# A Minibinder Against a Bacillales Cell Division Protein

The starting design is a 71-residue minibinder that rests three helices against a largely helical patch on a cell division protein from Bacillales. All structures and binding effects here are computed, not measured in a laboratory.

Target: MTVVKIAIWIDVPIEFCFDIARNISLHPQSVPHTKEKAVAGVTEGLIHEGETVTWEAIHLGIRQTLTARIISMNPPYEFVDRMEEGAFQSLIHVHLFEEQNGGTLMTDILQFESPFGPVGKVFNRLFLKKYMRDFLARRSENLKQIAEDEYMSGDNPDT

Starting design: MLTEKEKEKVEKFIKESFGVDVDVDASDEELEAFGERIKERVKDKTAEDFKNSSPAGRMFFRGIKALAENE

Binder V10, in helix 1, meets target P118, V119 and V122. From helix 3, binder F60, I64 and L67 gather around target F123 and F127. In helix 2, binder L31 and I38 add nonpolar contacts, while D28 and E32 form salt bridges with the target's basic R125, K129 and R133.

Each round alters the baseline, the best design so far.

## Round 1

Is binding better after E to G at position 32, or not?

Prediction: Not better; about the same.

Glycine gives up the salt bridge to target R133 and the contact with K130, so these appear dispensable. The starting design remains the baseline.

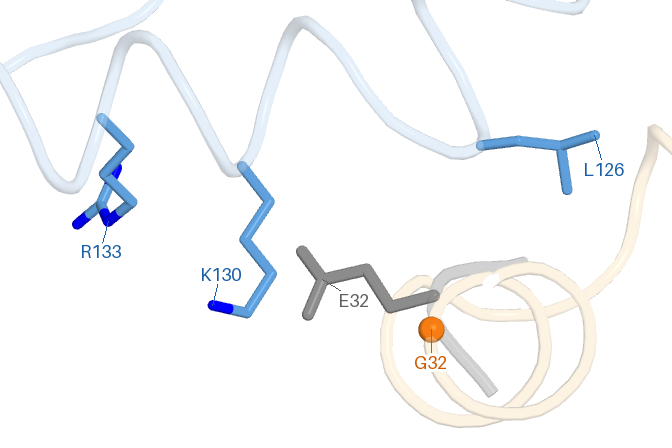
E to G at position 32 near target K130 and R133, with the old side chain gray, the new orange and target residues blue. Only one of the repeated predictions is pictured each time, with dashes for its possible hydrogen bonds; the text goes by what most predictions agree on, which may be fewer bonds.

## Round 2

Does V to L at position 10 improve the fit to the target?

Prediction: No, binding worsens greatly.

Valine nestles against target P118, V119 and V122, whereas the leucine variant finds no reliable placement. Both are nonpolar, so the longer side chain probably lacks room.

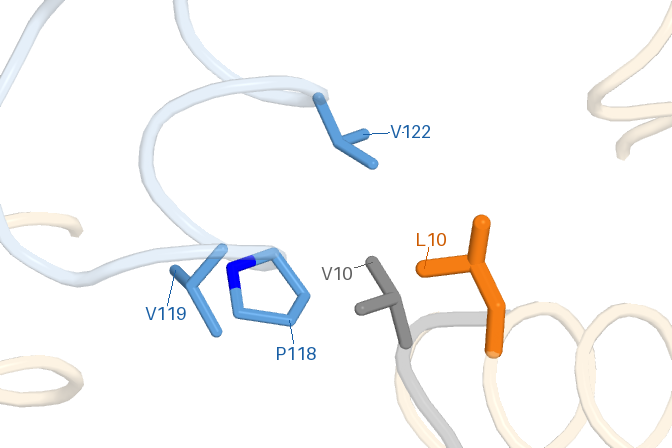
V to L at position 10, overlaid on the baseline pose beside target P118, V119 and V122.

## Round 3

What is the net effect of A to Q at position 26, D to K at position 28 and F to M at position 60?

Prediction: A large loss in binding.

No convincing complex forms. Lysine may repel target R125 and K129, the aspartate's former partners, and methionine removes a ring from the nonpolar patch. Binder A26 also hydrogen-bonds to R125 through its backbone, so any of the three could contribute.

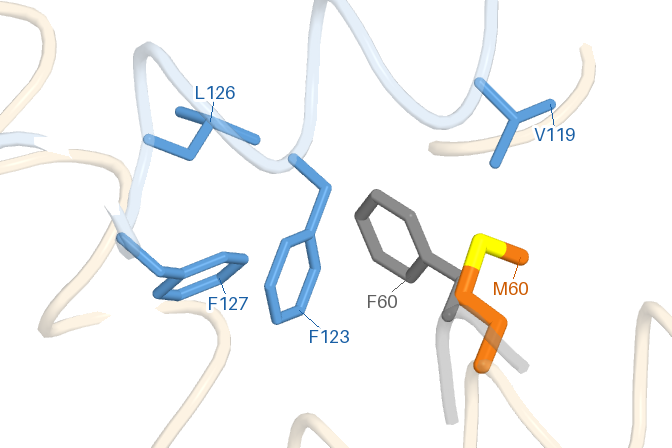
F to M at position 60, overlaid on the baseline pose beside target V119, F123, L126 and F127.

## Round 4

Might A to G at position 26, K to Y at position 45 and I to A at position 64 weaken binding?

Prediction: Yes, much poorer binding is expected.

The binder's placement becomes uncertain. Glycine may loosen the loop that meets target R125, alanine offers less surface to target F123 and F127, and binder K45 has no steady contact to lose. Their effects cannot be separated here.

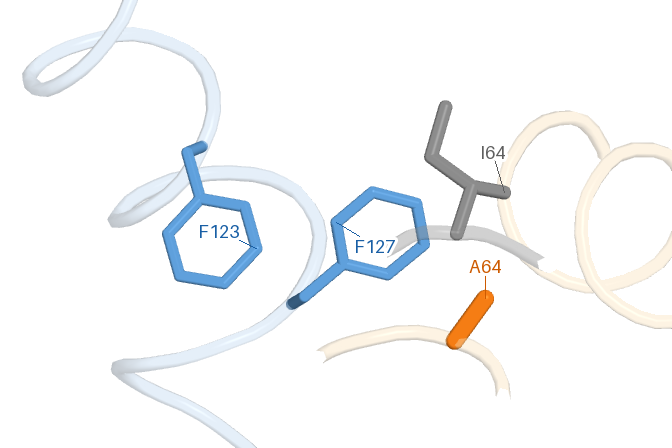
I to A at position 64 beside target F123 and F127.

## Round 5

Can you say whether the binder attaches better after I to T at position 14?

Prediction: No, it attaches less well.

Binder I14, in helix 1, only grazes target V122 and L126, yet the variant has no dependable pose. Direct contacts explain little; polar threonine may unsettle the binder's own packing.

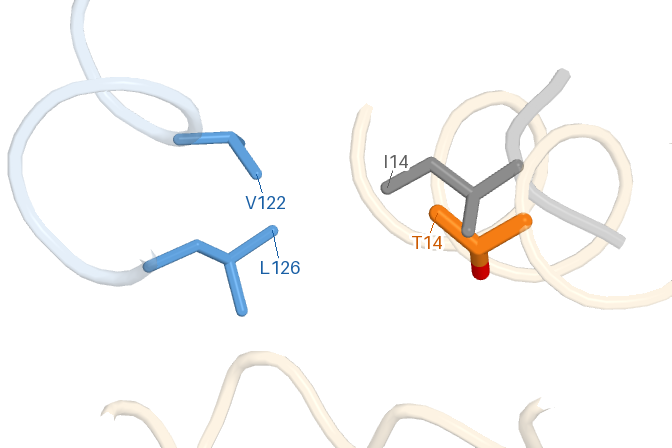
I to T at position 14 beside target V122 and L126.

## Round 6

What does F to L at position 60 do to affinity?

Prediction: It leaves it about the same.

Leucine keeps target V119 and F123 but no longer reaches L126 or F127. Elsewhere, binder V10 loses target P118 and binder A56 loses V119, while binder E36 gains K130. A smaller nonpolar residue seems adequate, though the baseline stands.

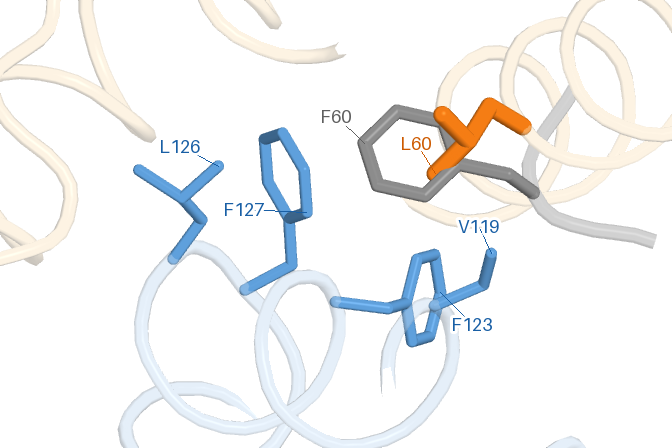
F to L at position 60 among target V119, F123, L126 and F127.

## Round 7

Is binding better after L to F at position 31, A to S at position 56 and M to L at position 59?

Prediction: No, it is worse.

Binder positions 31 and 56 keep their partners, but L59 lets go of target F116. Binder V24 and E32 also stop pressing against target V122 and K130, respectively. This thinner interface may explain the decline, without singling out one substitution.

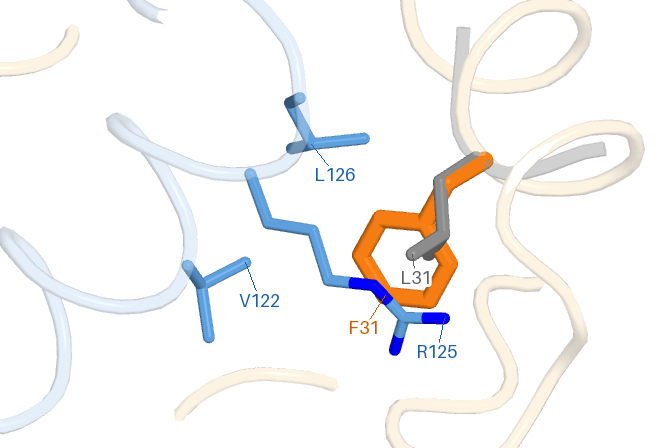
L to F at position 31 beside target V122, R125 and L126.

## Round 8

Do L to Y at position 2, L to K at position 31 and A to V at position 56 improve complementarity?

Prediction: No, binding worsens sharply.

No trustworthy arrangement emerges. Lysine brings positive charge toward target R125 and nonpolar L126, a plausible mismatch. Tyrosine near target P118 and K121, or valine near V119, could also crowd the interface.

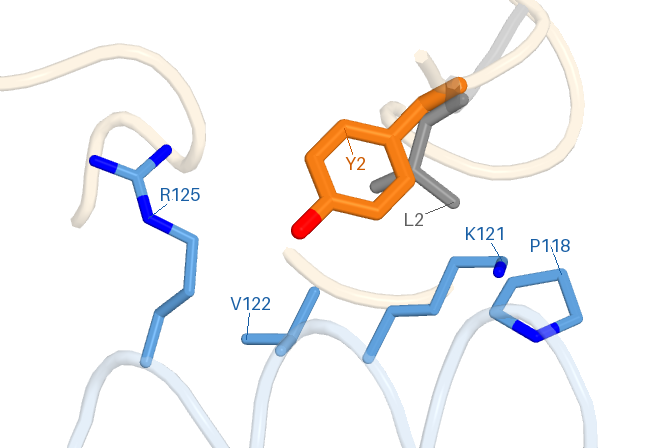
L to Y at position 2, overlaid on the baseline pose near target P118 and K121.

## Round 9

What is the net effect of L to F at position 67?

Prediction: A net gain in binding.

The ring retains target L60, F123, F127 and Y131 and adds L128, probably filling this aromatic pocket more fully. Binder N70 now touches target L60 and hydrogen-bonds to its backbone, although binder F60 loses target F127. This variant becomes the baseline.

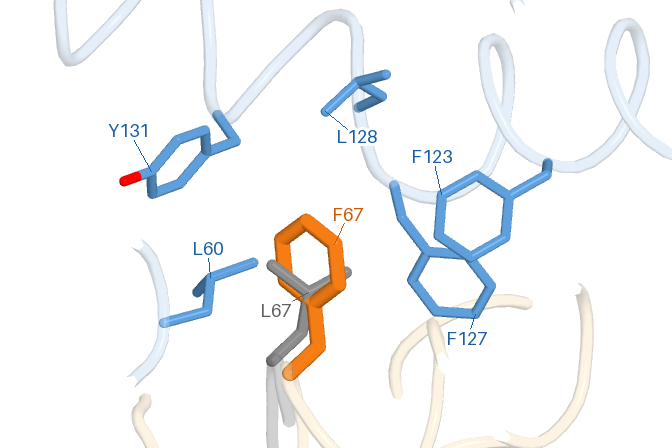
L to F at position 67 among target L60, F123, F127, L128 and Y131.

## Round 10

Might the variant with F to Q at position 60 bind more poorly?

Prediction: Yes, far more poorly.

Phenylalanine lies against target V119, F123 and L126; with glutamine, the binder cannot be placed reliably. Since leucine is tolerated in round 6, burying a polar amide is a likelier problem than losing the ring.

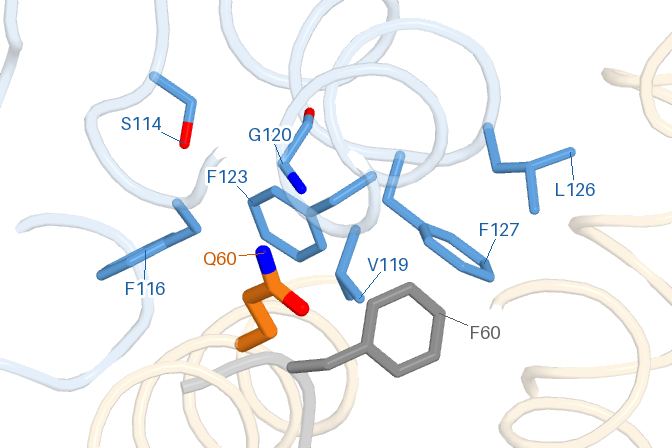
F to Q at position 60 near target V119, F123, L126 and F127.

## Round 11

Would you say the binder attaches better after I to A at position 64?

Prediction: Yes, it attaches better.

Alanine keeps target F127 and releases F123, while binder I38 gains target L126 and binder F60 regains F127. Less bulk may let these neighbors settle closer. Round 4 includes the same substitution, but with two others and without F67, so context apparently matters. A64 joins F67 in the baseline.

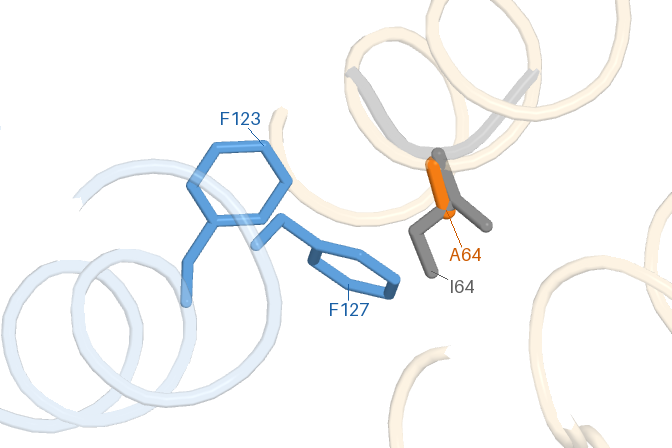
I to A at position 64 beside target F123 and F127.

## Round 12

A basic question: what does D to E at position 28 do to affinity?

Prediction: It leaves it essentially alone.

The longer acid bridges target K129 and R133 instead of R125 and K129. Binder A26 loses its hydrogen bond to R125, and binder I38 loses target L126. Preserved charge pairing may be enough to hold things even, and the baseline keeps D28.

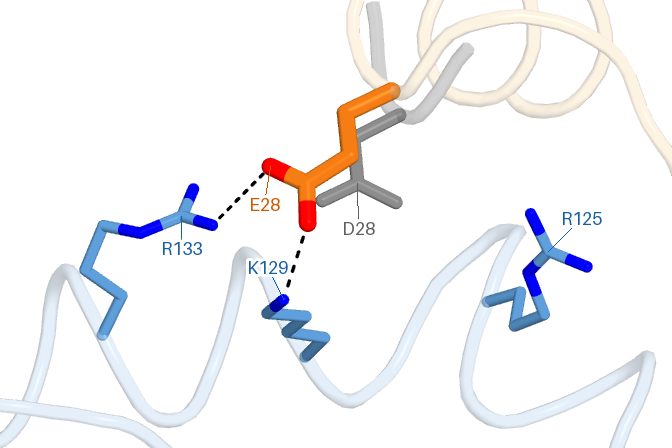
D to E at position 28 beside target R125, K129 and R133.

## Round 13

Is binding better after I to F at position 38, or not?

Prediction: It is far worse.

The ring keeps target F127 but loses L126, which binder F34 picks up. That small exchange hardly explains so large a drop; the extra bulk may strain the packing of helix 2.

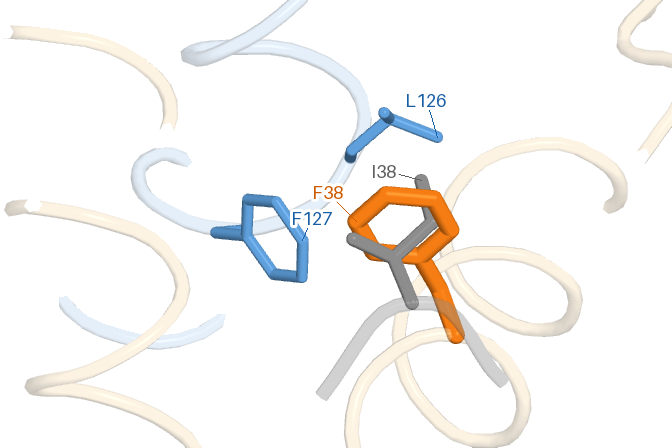
I to F at position 38 beside target L126 and F127.

## Round 14

Do D to E at position 28, L to M at position 31 and G to S at position 35 improve the fit?

Prediction: No, binding is about unchanged.

Binder E28 still bridges target R125 and K129, and binder M31 keeps R125 and L126. Unlike glycine, serine sits firmly against target L126 and F127, hydrogen-bonding to the L126 backbone, but binder E32 loses its bridge to R133. Gains and losses may cancel, and nothing carries forward.

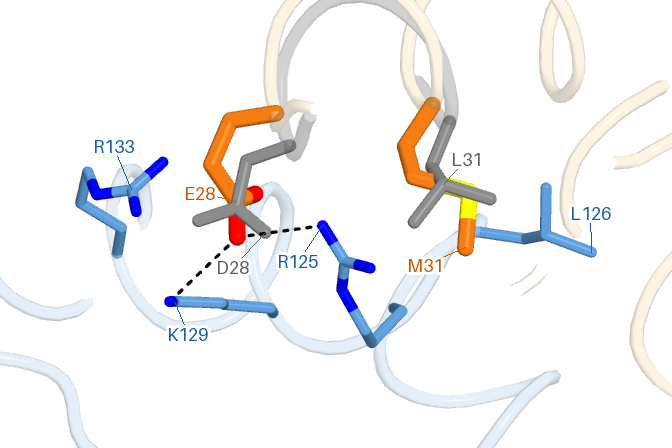
D to E at position 28 and L to M at position 31 near target R125, L126, K129 and R133.

## Round 15

What is the net effect of I to Y at position 38?

Prediction: A large loss in binding.

Isoleucine fits against target L126 and F127, while tyrosine leaves the complex poorly defined. Together with round 13, this suggests that an aromatic ring is too bulky here.

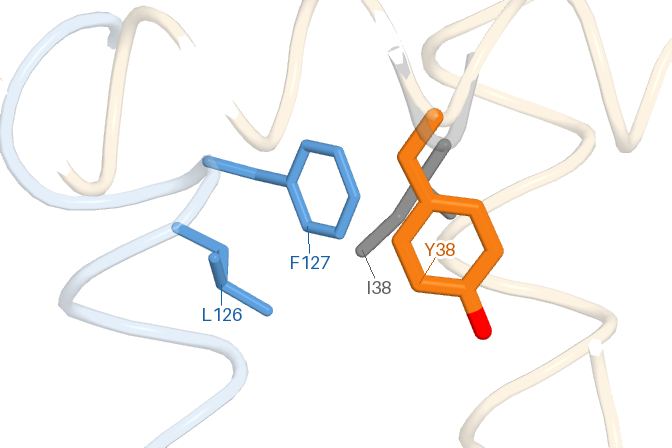
I to Y at position 38, overlaid on the baseline pose beside target L126 and F127.

## Round 16

Might D to E at position 28, L to M at position 31 and M to A at position 59 weaken binding?

Prediction: No, this variant should bind better.

Binder E28 bridges target K129 and R133, M31 keeps target R125 and L126, and A59 still touches target F116. Comparison with round 14 hints that trimming position 59 helps, but position 35 also differs, and the contacts offer no clear cause. All three substitutions enter the baseline.

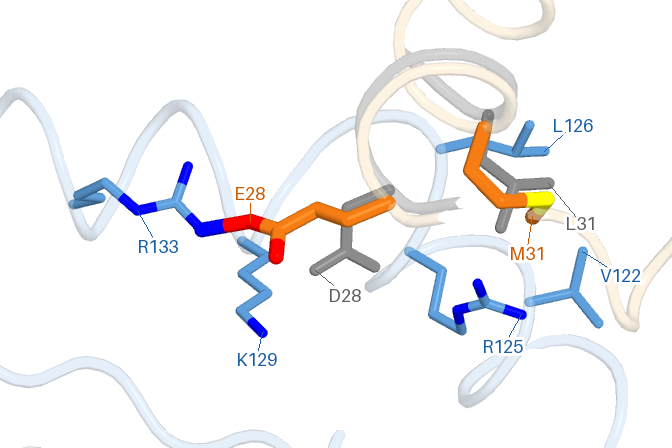
D to E at position 28 and L to M at position 31 near target V122, R125, L126, K129 and R133.

## What the target wants

The best design comes from round 16. It carries E28, M31, A59, A64 and F67, and is predicted to bind far better than the start, with a confidently modelled interface.

Final design: MLTEKEKEKVEKFIKESFGVDVDVDASEEEMEAFGERIKERVKDKTAEDFKNSSPAGRAFFRGAKAFAENE

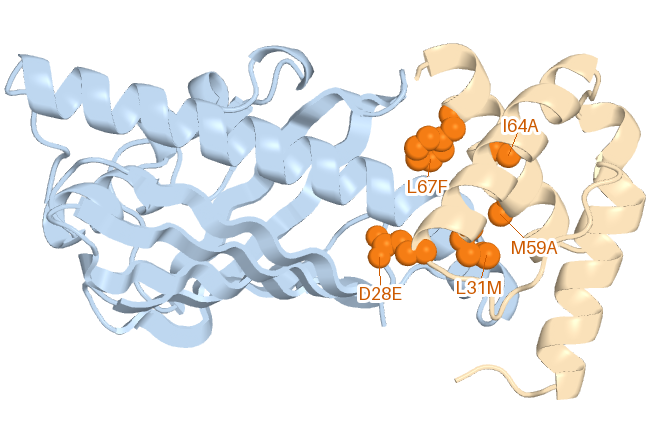
The final complex, with the target pale blue, the binder pale orange and substituted side chains as orange spheres.

The predictions favor carefully sized nonpolar side chains over the target surface from V119 to Y131. On the binder, that means phenylalanine at 67 with a small alanine at 64, phenylalanine or leucine at 60, valine at 10, and isoleucine at 14 and 38. Leucine or methionine suits 31, and alanine at 59 does well alongside E28 and M31. Either acid at 28 complements the target's basic edge, while the salt bridge from 32 appears optional.

The predictions disfavor leucine at 10, aromatic rings at 38, and polar residues at 14 or 60. Lysine at 28 or 31 also looks risky, though that evidence comes only from combined substitutions.